# Changing an antibody Fv against β-L-arabinobiosidase

The target is β-L-arabinobiosidase (HypBA2) from Bifidobacterium longum subsp. longum: TNVDSASKSTTNVAKDADVTGTTYAEKDTNYPAKNAVDGKTVMESFWGTKGSENKTDTLNIKFKDGKQKIDDIRLYFYQSSSSQTISGYAEPANYKLEYQKDDGTWAPIADQVRTPNYAGANYNRIQFTPVETTTIRVTFTPQAGMAVGVKEIEAYNT

The starting antibody, with heavy (HC) and light (LC) chains each numbered sequentially: VH: QVQLVQSGAEVKKPGASVKVSCKAFGYTFTGHYLHWVRQAPGQGLEWVGWINPNSGDTNYAQKFQGRVTMTRDTSISTAYMELSRLRSDDTAVYYCARVRWGYEAFDIWGQGTMVTVSS VL: DIQMTQSPSSVSASVGDRVTIACRASQSISSYLNWYQQRPGKAPQLLIYAASSLQSGVPSRFSGSGSGTDFTLTINSLQPEDFATYYCQQSYYTPWTFGGGTKLEIK

The two are predicted to dock like this:
């Protein structure tokens, strides 16, 4: 997974990650958390929080290959439309990105540049000062009356 | 130079409204949430709410719901907080403050606007 | 709503002393705990964000620690300019909430 300092990896280190510890989605939803890391951005392959009574829900991503250096996260949201059979989903009102430190505690990922600045309906790119970690998590606050669907989360060292 | 510059002090009667402005300099106004925090004389800090300057969406502390309105004018990089049906216990310094992604903290504060409500 | 309990409410100390201020959240806030200094007549200023990260320009005698529910601000070798009120604040859940403040007085 390592490359020389002049060459950045194009490998998505979140693909097939261990999603154990994800709230709500693992036992309480028809759209389980593993759908967010399966490498597919198709409509029916998403982690969905519809039915959750939690104020927020957290997607937990433990990289399969252990500790990784990352500086680039990509989030793909599912958004319902009036013509779709799967209703009640919109991009979150807010999302928080954290990484796990070596001592097991969590810290916010600092110095984020978000494109777009607020959650976009589909594609979101978040660039930041590199961190080295085994695990990231993303905590979502839904829009009022809506649920959050995550088609995919990707992580890169670019 | 990154800064937030607020409108001047206000003296109001009970029952009136006040509108405080907060003009942003040196950063992309629509890229960060702007929050309002107040402090009564000799007291601690109290969160009033936030505005997303990009969308205009707001979130208010329950205590202020129905009396506060937060707006912005993106063409002049200015946010506003209007508080209506003023009471004497609304006397406070009102601050605007910026939050950056990844910090989740008030990294830049306006200088504050004193609002005095007295008969 | 997350209640933030800050102690002590005031402390009197001498220049050169080590001062510790505690902040407790009513439920876990991860590391989303910030510390502010407010000098008389001035707006608050950010000292520490994310529980332990020092804001640019803040002297290294300030440090923060903790995660979850229990947090501490430490000032080593207290200086005369540290006479101020200190607030903790959580940013994990809206509404964002502050501790009651700790007024630090220099003997």
């Amino acid at each position: 997974t390592n490359v020389d300092s002049a060459s950045k990896s194009t490998t998505n280190v979140a693909k097939d990650a261990d999603v154990t510890g994800t709230t709500y989605a693992e036992k309480d939803t028809n759209y389980p958390a593993k759908n967010a890391v399966d490498g597919k951005t198709v409509m029916e392959s998403f982690w969905g929080t519809k039915g959750s009574e939690n104020k927020t829900d957290t997607l937990n991503i433990k990289f399969k290959d252990g500790k990784q250096k990352i500086d680039d996260i990509r989030l793909y949201f599912y958004q319902s439309s009036s013509s779709q059979t799967i209703s009640g989903y919109a991009e979150p009102a807010n999302y928080k990105l954290e990484y796990q430190k070596d001592d097991g505690t969590w810290a916010p990922i600092a110095d984020q540049v978000r494109t777009p600045n607020y959650a976009g309906a589909n594609y979101n790119r978040i660039q930041f000062t590199p961190v080295e970690t085994t695990t990231i998590r993303v905590t979502f606050t839904p829009q009022a009356g809506m649920a959050v669907g995550v088609k995919e989360i990707e992580a890169y060292n670019t | 130079q990154v800064q937030l510059v607020q409108s001047g002090a206000e003296v109001k009667k009970p029952g009136a409204s006040v509108k405080v402005s907060c003009k942003a300099f040196g950063y992309t106004f629509t890229g960060h949430y702007l929050h309002w925090v107040r402090q009564a004389p000799g007291q601690g800090l109290e969160w009033v709410g936030w505005i997303n300057p990009n969308s205009g969406d707001t979130n208010y502390a329950q205590k202020f719901q129905g009396r506060v309105t937060m707006t912005r004018d993106t063409s002049i990089s200015t946010a506003y907080m209007e508080l209506s049906r003023l009471r004497s216990d609304d006397t406070a310094v009102y601050y605007c403050a910026r939050v950056r992604w990844g910090y989740e903290a008030f990294d830049i504060w306006g200088q504050g606007t004193m609002v005095t409500v007295s008969s | 709503d997350i209640q933030m309990t800050q102690s002590p409410s005031s402390v009197s100390a001498s220049v050169g002393d080590r001062v510790t201020i505690a902040c407790r959240a009513s439920q876990s806030i991860s590391s989303y705990l910030n510390w502010y200094q407010q000098r008389p007549g001035k707006a608050p200023q950010l000292l520490i964000y994310a529980a332990s990260s020092l804001q640019s320009g803040v002297p290294s005698r300030f440090s923060g620690s903790g995660s979850g529910t229990d947090f501490t601000l430490t000032i080593n070798s207290l200086q005369p300019e540290d006479f101020a009120t200190y607030y903790c604040q959580q940013s994990y859940y809206t509404p964002w909430t502050f501790g009651g403040g700790t007024k630090l007085e220099i003997k």

All structures and binding outcomes here are computed predictions, not measurements.

## HC Tyr33→Phe + HC Glu104→Asp

What do conservative changes in CDR-H1 and CDR-H3 do?

They are predicted to impair binding severely. HC Tyr33 originally hydrogen-bonds to target Ala93's backbone, while HC Glu104 has no steady partner. The variant cannot be placed reliably, so contacts offer no explanation.

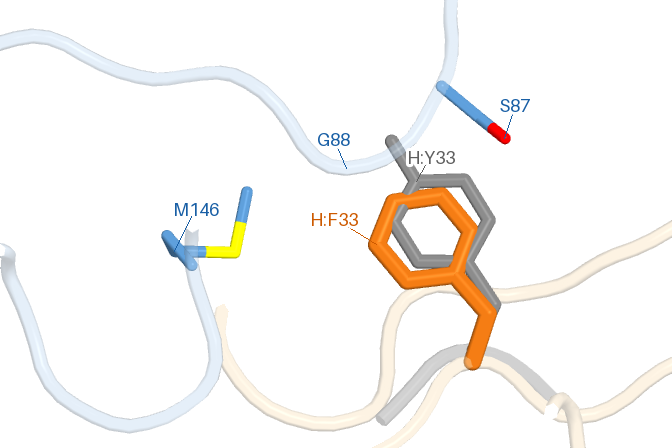
HC Tyr33→Phe, old binder overlaid on the new pose, with the old side chain gray, the new orange, and target Ser87, Gly88 and Met146 blue. Each close-up shows one of several predicted models, with close polar atoms joined by dashes; the discussion ignores those that don't recur across predictions.

## HC Asn59→Tyr + HC Glu104→Asp

What if the shorter acid accompanies a CDR-H2 aromatic?

The pair is predicted to destabilize the complex greatly. Neither original residue steadily touches the target, and the uncertain new pose leaves the cause open.

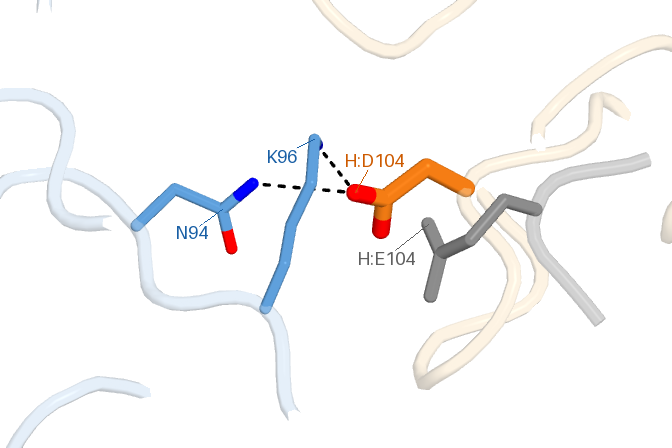
HC Glu104→Asp with target Asn94 and Lys96.

## HC Tyr33→Trp + HC Asn52→Trp + HC Pro53→Asp + HC Gly102→Asn + LC Thr94→Asp

How do added bulk and charge across four loops fare?

Predicted binding is badly impaired. Originally, HC Asn52 and Gly102 graze the target, and LC Thr94's backbone bonds to target Lys55. Crowding is plausible, but no dependable pose confirms it.

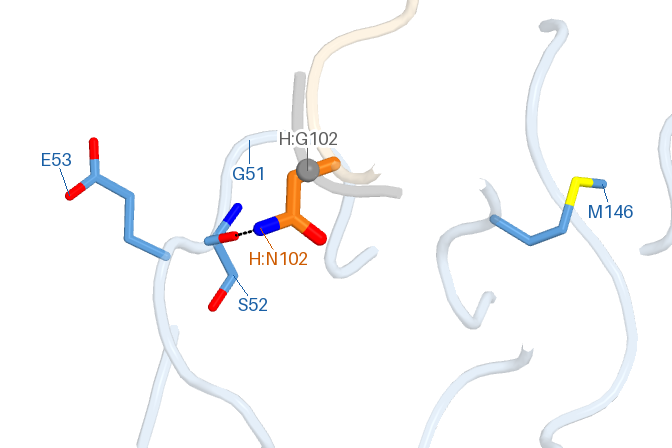
HC Gly102→Asn, old binder overlaid on the new pose, with target Gly51, Ser52, Glu53 and Met146.

## HC Glu104→Asp + HC Ala105→Ser

What about changing only CDR-H3?

This too is predicted to destabilize the complex sharply. Neither position starts with a steady contact, and the variant's placement is too doubtful to interpret.

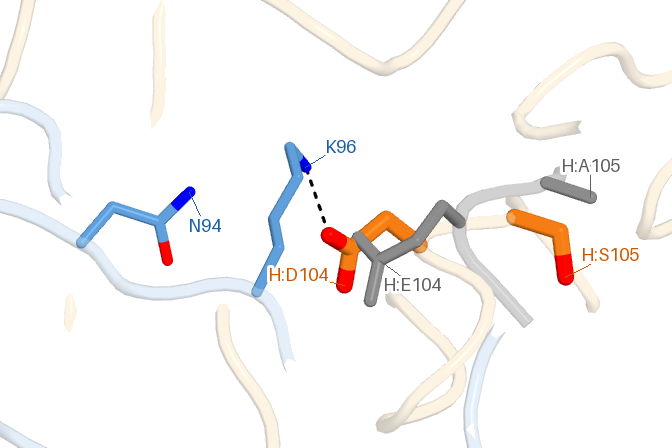
HC Glu104→Asp + HC Ala105→Ser with target Asn94 and Lys96.

## HC Tyr33→Asp + HC Glu104→Asp

What does aspartate do at both positions?

Predicted binding is about unchanged. HC Asp33 loses the bond to target Ala93, while HC Asp104 forms a salt bridge with target Lys96. Loss and gain may cancel; the starting design remains the template.

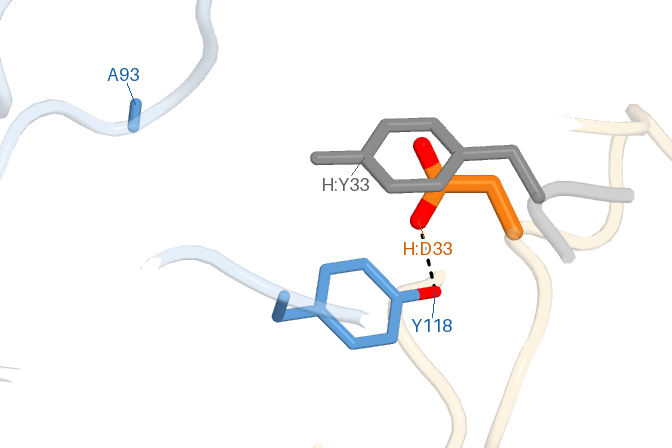
HC Tyr33→Asp with target Ala93 and Tyr118.

## HC Tyr33→Ala + LC Gln27→Glu + LC Ser53→Arg + LC Tyr92→Trp + LC Thr94→Tyr

What happens when HC position 33 shrinks and every LC CDR changes?

The set is predicted to improve binding and becomes the template. LC Trp92 keeps tyrosine's packing against target Lys96 and adds a backbone hydrogen bond to it; a broad ring suits lysine's long hydrocarbon stem. HC Ala33 trades the bond to target Ala93 for a backbone bond to target Tyr118.

LC Arg53 newly reaches target Ala110, LC Tyr94 loses the bond to target Lys55, and LC Glu27 stays unengaged. No single change can be credited.

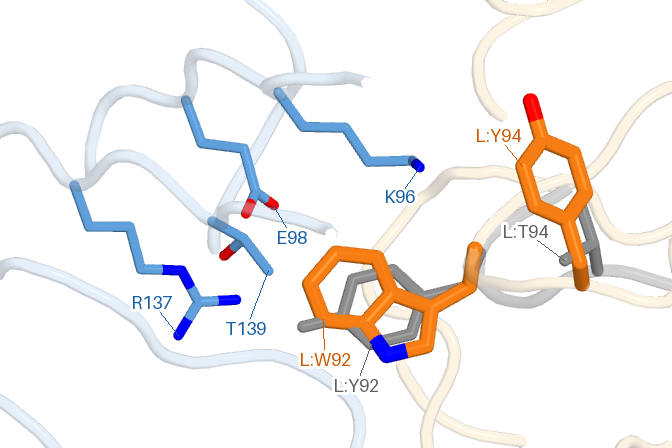
LC Tyr92→Trp + LC Thr94→Tyr with target Lys96, Glu98, Arg137 and Thr139.

## HC Asn54→Tyr + HC Glu104→Asp

How does this template take a CDR-H2 ring and the shorter acid?

Predicted stability hardly moves, so the template stays. HC Tyr54 rests against target Tyr118, as asparagine does. HC Asp104 turns glancing contacts into a hydrogen bond with target Asn94 and a salt bridge with target Lys96, without evident net benefit.

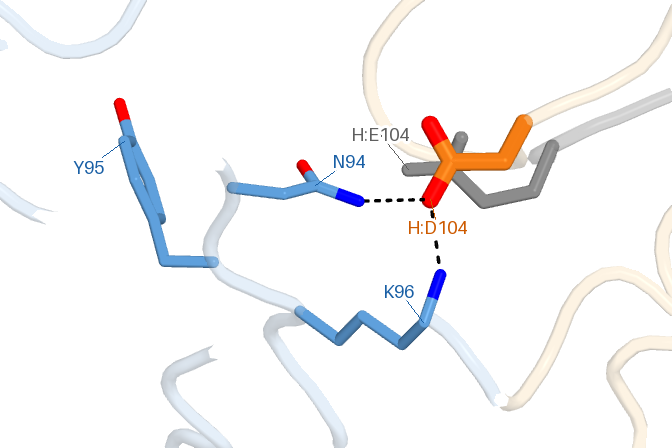
HC Glu104→Asp with target Asn94, Tyr95 and Lys96.

## HC Asn59→Tyr + HC Glu104→Asp

What does the second round's pair do here?

It is now predicted to stabilize the complex, and is carried forward. HC Tyr59 gains packing against target Ala93, and HC Asp104 bridges to target Lys96. LC Tyr94 meets target Thr141, while LC Arg53 leaves target Ala110. The reversal shows how much surrounding residues matter.

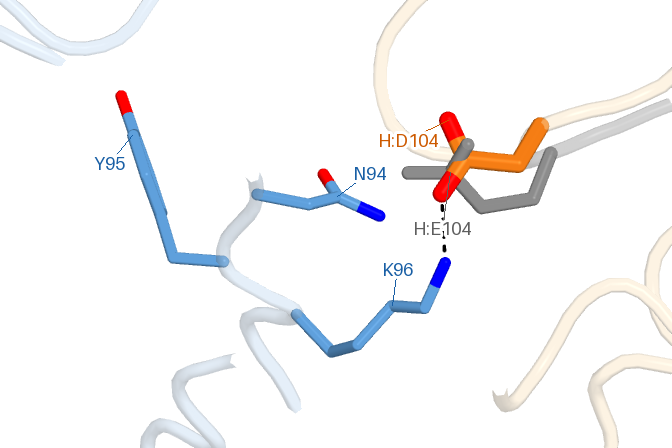
HC Glu104→Asp alongside target Asn94, Tyr95 and Lys96.

## HC Gly31→Gln + HC His32→Val + LC Ser91→Trp

What follows from reshaping CDR-H1 and CDR-L3?

The changes are predicted to impair binding drastically and are dropped. The original three backbones hydrogen-bond to target Asn117, Tyr118 and Lys96, respectively. Large or branched side chains may disturb that close approach, though no trustworthy pose shows how.

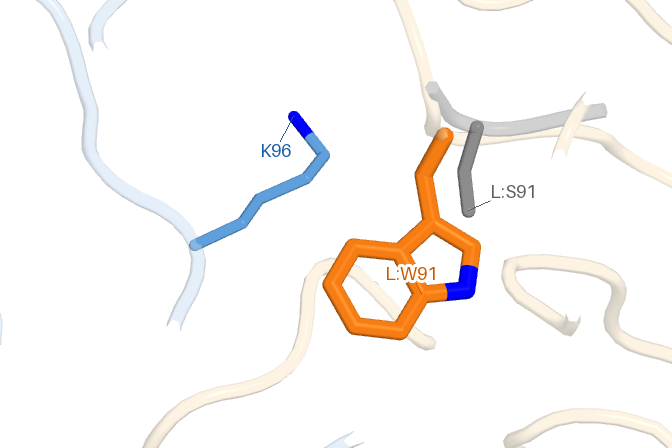
LC Ser91→Trp with target Lys96.

## HC Asp57→Asn + HC Tyr59→Asn + LC Trp96→Tyr

How do two CDR-H2 amides and a smaller CDR-L3 ring fare?

Modelled binding stays level, and the template stands. Unlike tryptophan, LC Tyr96 hydrogen-bonds to target Asn94 and Lys96. HC Asn57 only brushes target Tyr118, and packing fades at target Ala93 and Thr141, possibly offsetting the gains.

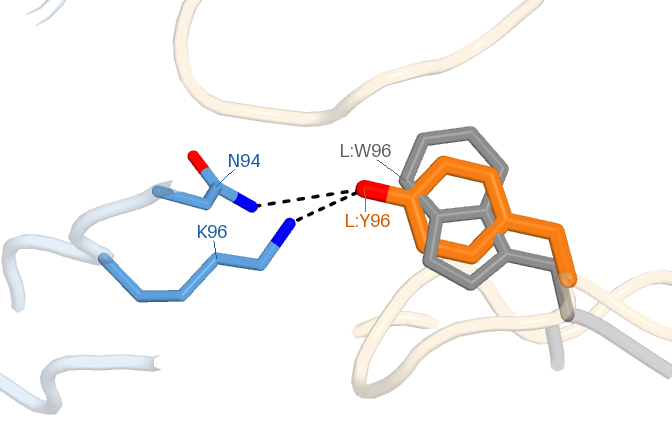
LC Trp96→Tyr with target Asn94 and Lys96.

## HC Tyr59→Asn + LC Tyr93→Thr + LC Trp96→Tyr

What if HC Asp57 stays and LC position 93 shrinks instead?

This combination is predicted to improve binding, giving a new template. The contacts explain it poorly: HC Asn59 leaves target Ala93, LC Thr93 loses packing on target Lys55, Thr56 and Thr141, and LC Tyr96 merely grazes the target. HC Asp104's salt bridge also disappears.

The benefit may be indirect, since HC Trp50 now covers target Ala93 and HC Asn54 bonds to target Tyr118. However, HC Asp57 approaches target Glu91, a like charge.

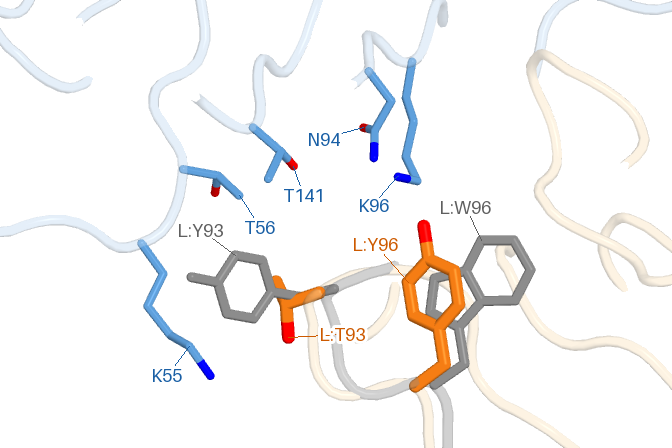
LC Tyr93→Thr + LC Trp96→Tyr with target Lys55, Thr56, Asn94, Lys96 and Thr141.

## HC Asn52→Tyr + HC Asp57→Asn + HC Arg100→Tyr

What comes of neutralizing that acid and adding two tyrosines?

The trio is predicted to destabilize the complex and is discarded. HC Asn57 removes the like-charge pairing, and HC Tyr52 presses against target Tyr118, which HC Tyr100 skims. But HC Asn54 loses its bond and packing there, suggesting competition for that ring.

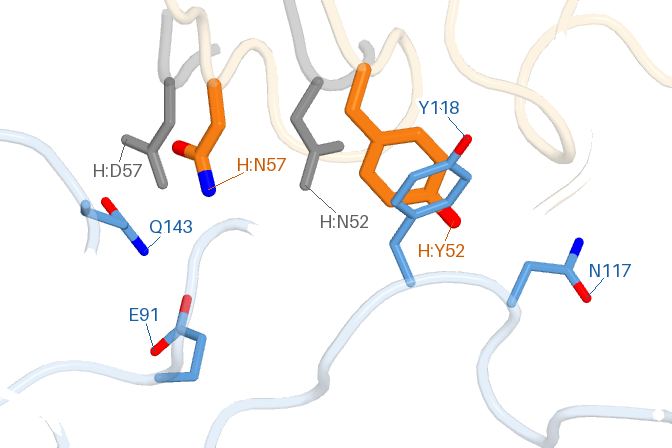
HC Asp57→Asn + HC Asn52→Tyr with target Glu91, Asn117, Tyr118 and Gln143.

## HC Asp57→Asn + HC Asn59→Ile + HC Arg100→Tyr

And with HC Ile59 rather than HC Tyr52?

Predicted binding is similar to the template's, so nothing is kept. HC Asn57 bonds to target Gln143, and HC Asp104's salt bridge returns. HC Ile59 and Tyr100 add little contact, while HC Trp50 leaves target Ala93, perhaps balancing the gains.

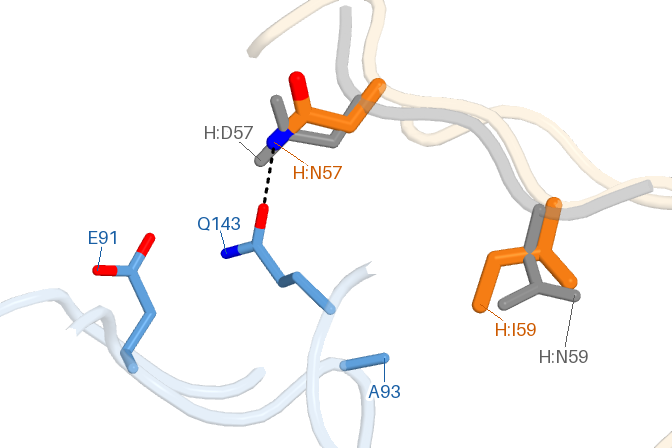
HC Asp57→Asn + HC Asn59→Ile with target Glu91, Ala93 and Gln143.

## HC Asp57→Asn + HC Arg100→Trp + HC Trp101→Glu + HC Gly102→Ala

What if the same amide accompanies a rebuilt CDR-H3?

These changes are predicted to stabilize the complex and enter the template. HC Asn57 exchanges likely repulsion from target Glu91 for a bond to target Gln143. HC Trp100 bonds to target Gln112's backbone, where arginine has no steady contact.

HC Glu101 preserves packing against target Asn117 and Tyr118, and HC Ala102's methyl fits against target Gln112 and Arg114, which glycine scarcely reaches. A closer CDR-H3 fit probably contributes, though no change is isolated.

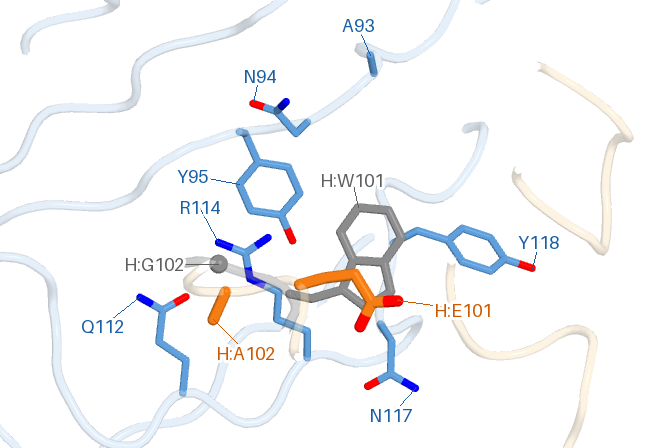
HC Trp101→Glu + HC Gly102→Ala with target residues including Gln112, Arg114, Asn117 and Tyr118.

## LC Arg53→Trp

Does CDR-L2 prefer a charge or a ring?

Predicted binding barely differs, and arginine stays. Its salt bridge with target Asp111 gives way to packing on target Pro108 and Ala110, apparently an even trade.

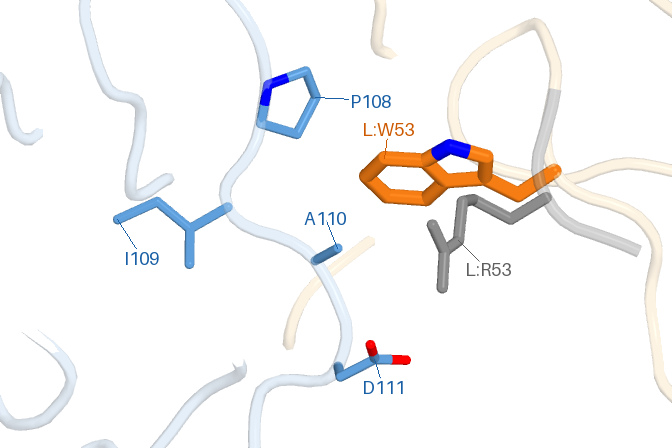
LC Arg53→Trp with target Pro108, Ile109, Ala110 and Asp111.

## HC Ala102→Glu

What does another CDR-H3 acid do?

It is predicted to impair binding, so alanine stays. HC Glu102 bonds to target Gln112's backbone but loses packing on target Arg114 without forming a salt bridge. HC Asn54 also loses target Tyr118, suggesting that the longer side chain shifts neighboring loops.

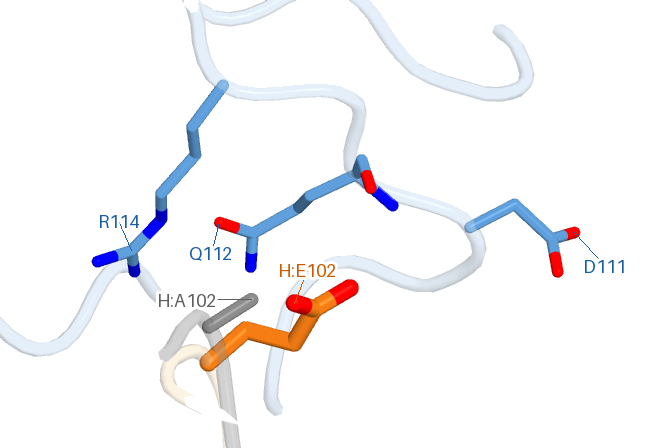
HC Ala102→Glu with target Asp111, Gln112 and Arg114.

## HC Gly31→Ser + HC Ser55→Arg

What do a CDR-H1 hydroxyl and a CDR-H2 positive charge bring?

Predicted stability is essentially the same, and neither is kept. HC Ser31 retains the backbone bond to target Asn117. HC Arg55 gains a salt bridge with target Glu91, possibly offset by lost bonds from HC His32 and Asn57.

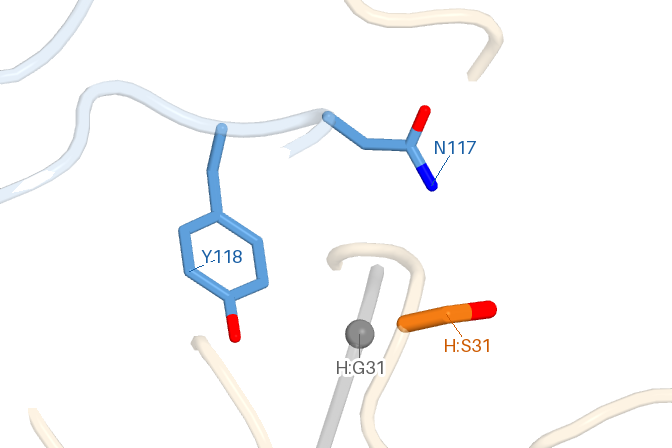
HC Gly31→Ser with target Asn117 and Tyr118.

## What this target wants

The best design comes from round 14 and is predicted to bind far better than the start: VH: QVQLVQSGAEVKKPGASVKVSCKAFGYTFTGHALHWVRQAPGQGLEWVGWINPNSGNTNYAQKFQGRVTMTRDTSISTAYMELSRLRSDDTAVYYCARVWEAYDAFDIWGQGTMVTVSS VL: DIQMTQSPSSVSASVGDRVTIACRASESISSYLNWYQQRPGKAPQLLIYAASRLQSGVPSRFSGSGSGTDFTLTINSLQPEDFATYYCQQSWTYPYTFGGGTKLEIK

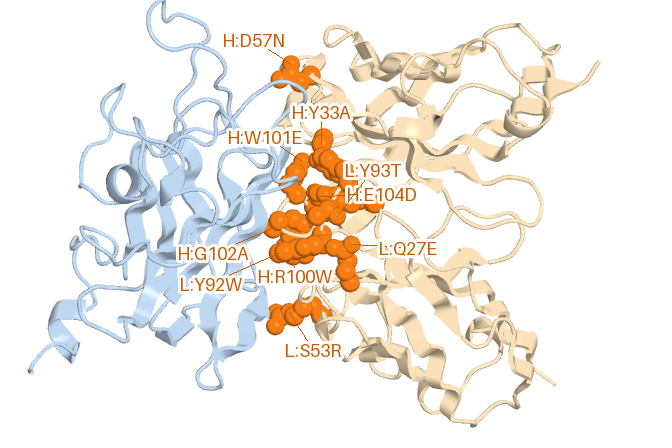
The final complex, target pale blue and binder pale orange, with side chains differing from the start as orange spheres.

The predictions favor surrounding target Lys96 with aromatics at LC 32 and 92, a backbone bond from LC Ser91, and a short acid at HC 104. Around target Asn117 and Tyr118, they favor close CDR-H1 backbone contact and compact amides at HC 52 and 54.

Along target Ile109 to Arg114, the favored design places hydrogen-bonding aromatics at HC 100 and 103 and a small alanine at HC 102. HC Trp50 covers target Ala93, and a neutral amide at HC 57 meets target Gln143. LC 53 accepts arginine or tryptophan.

The predictions disfavor glutamate at HC 102 and combinations that put large side chains at HC 31, HC 52 or LC 91. A new salt bridge does not reliably improve predicted binding, so weigh it against contacts lost elsewhere.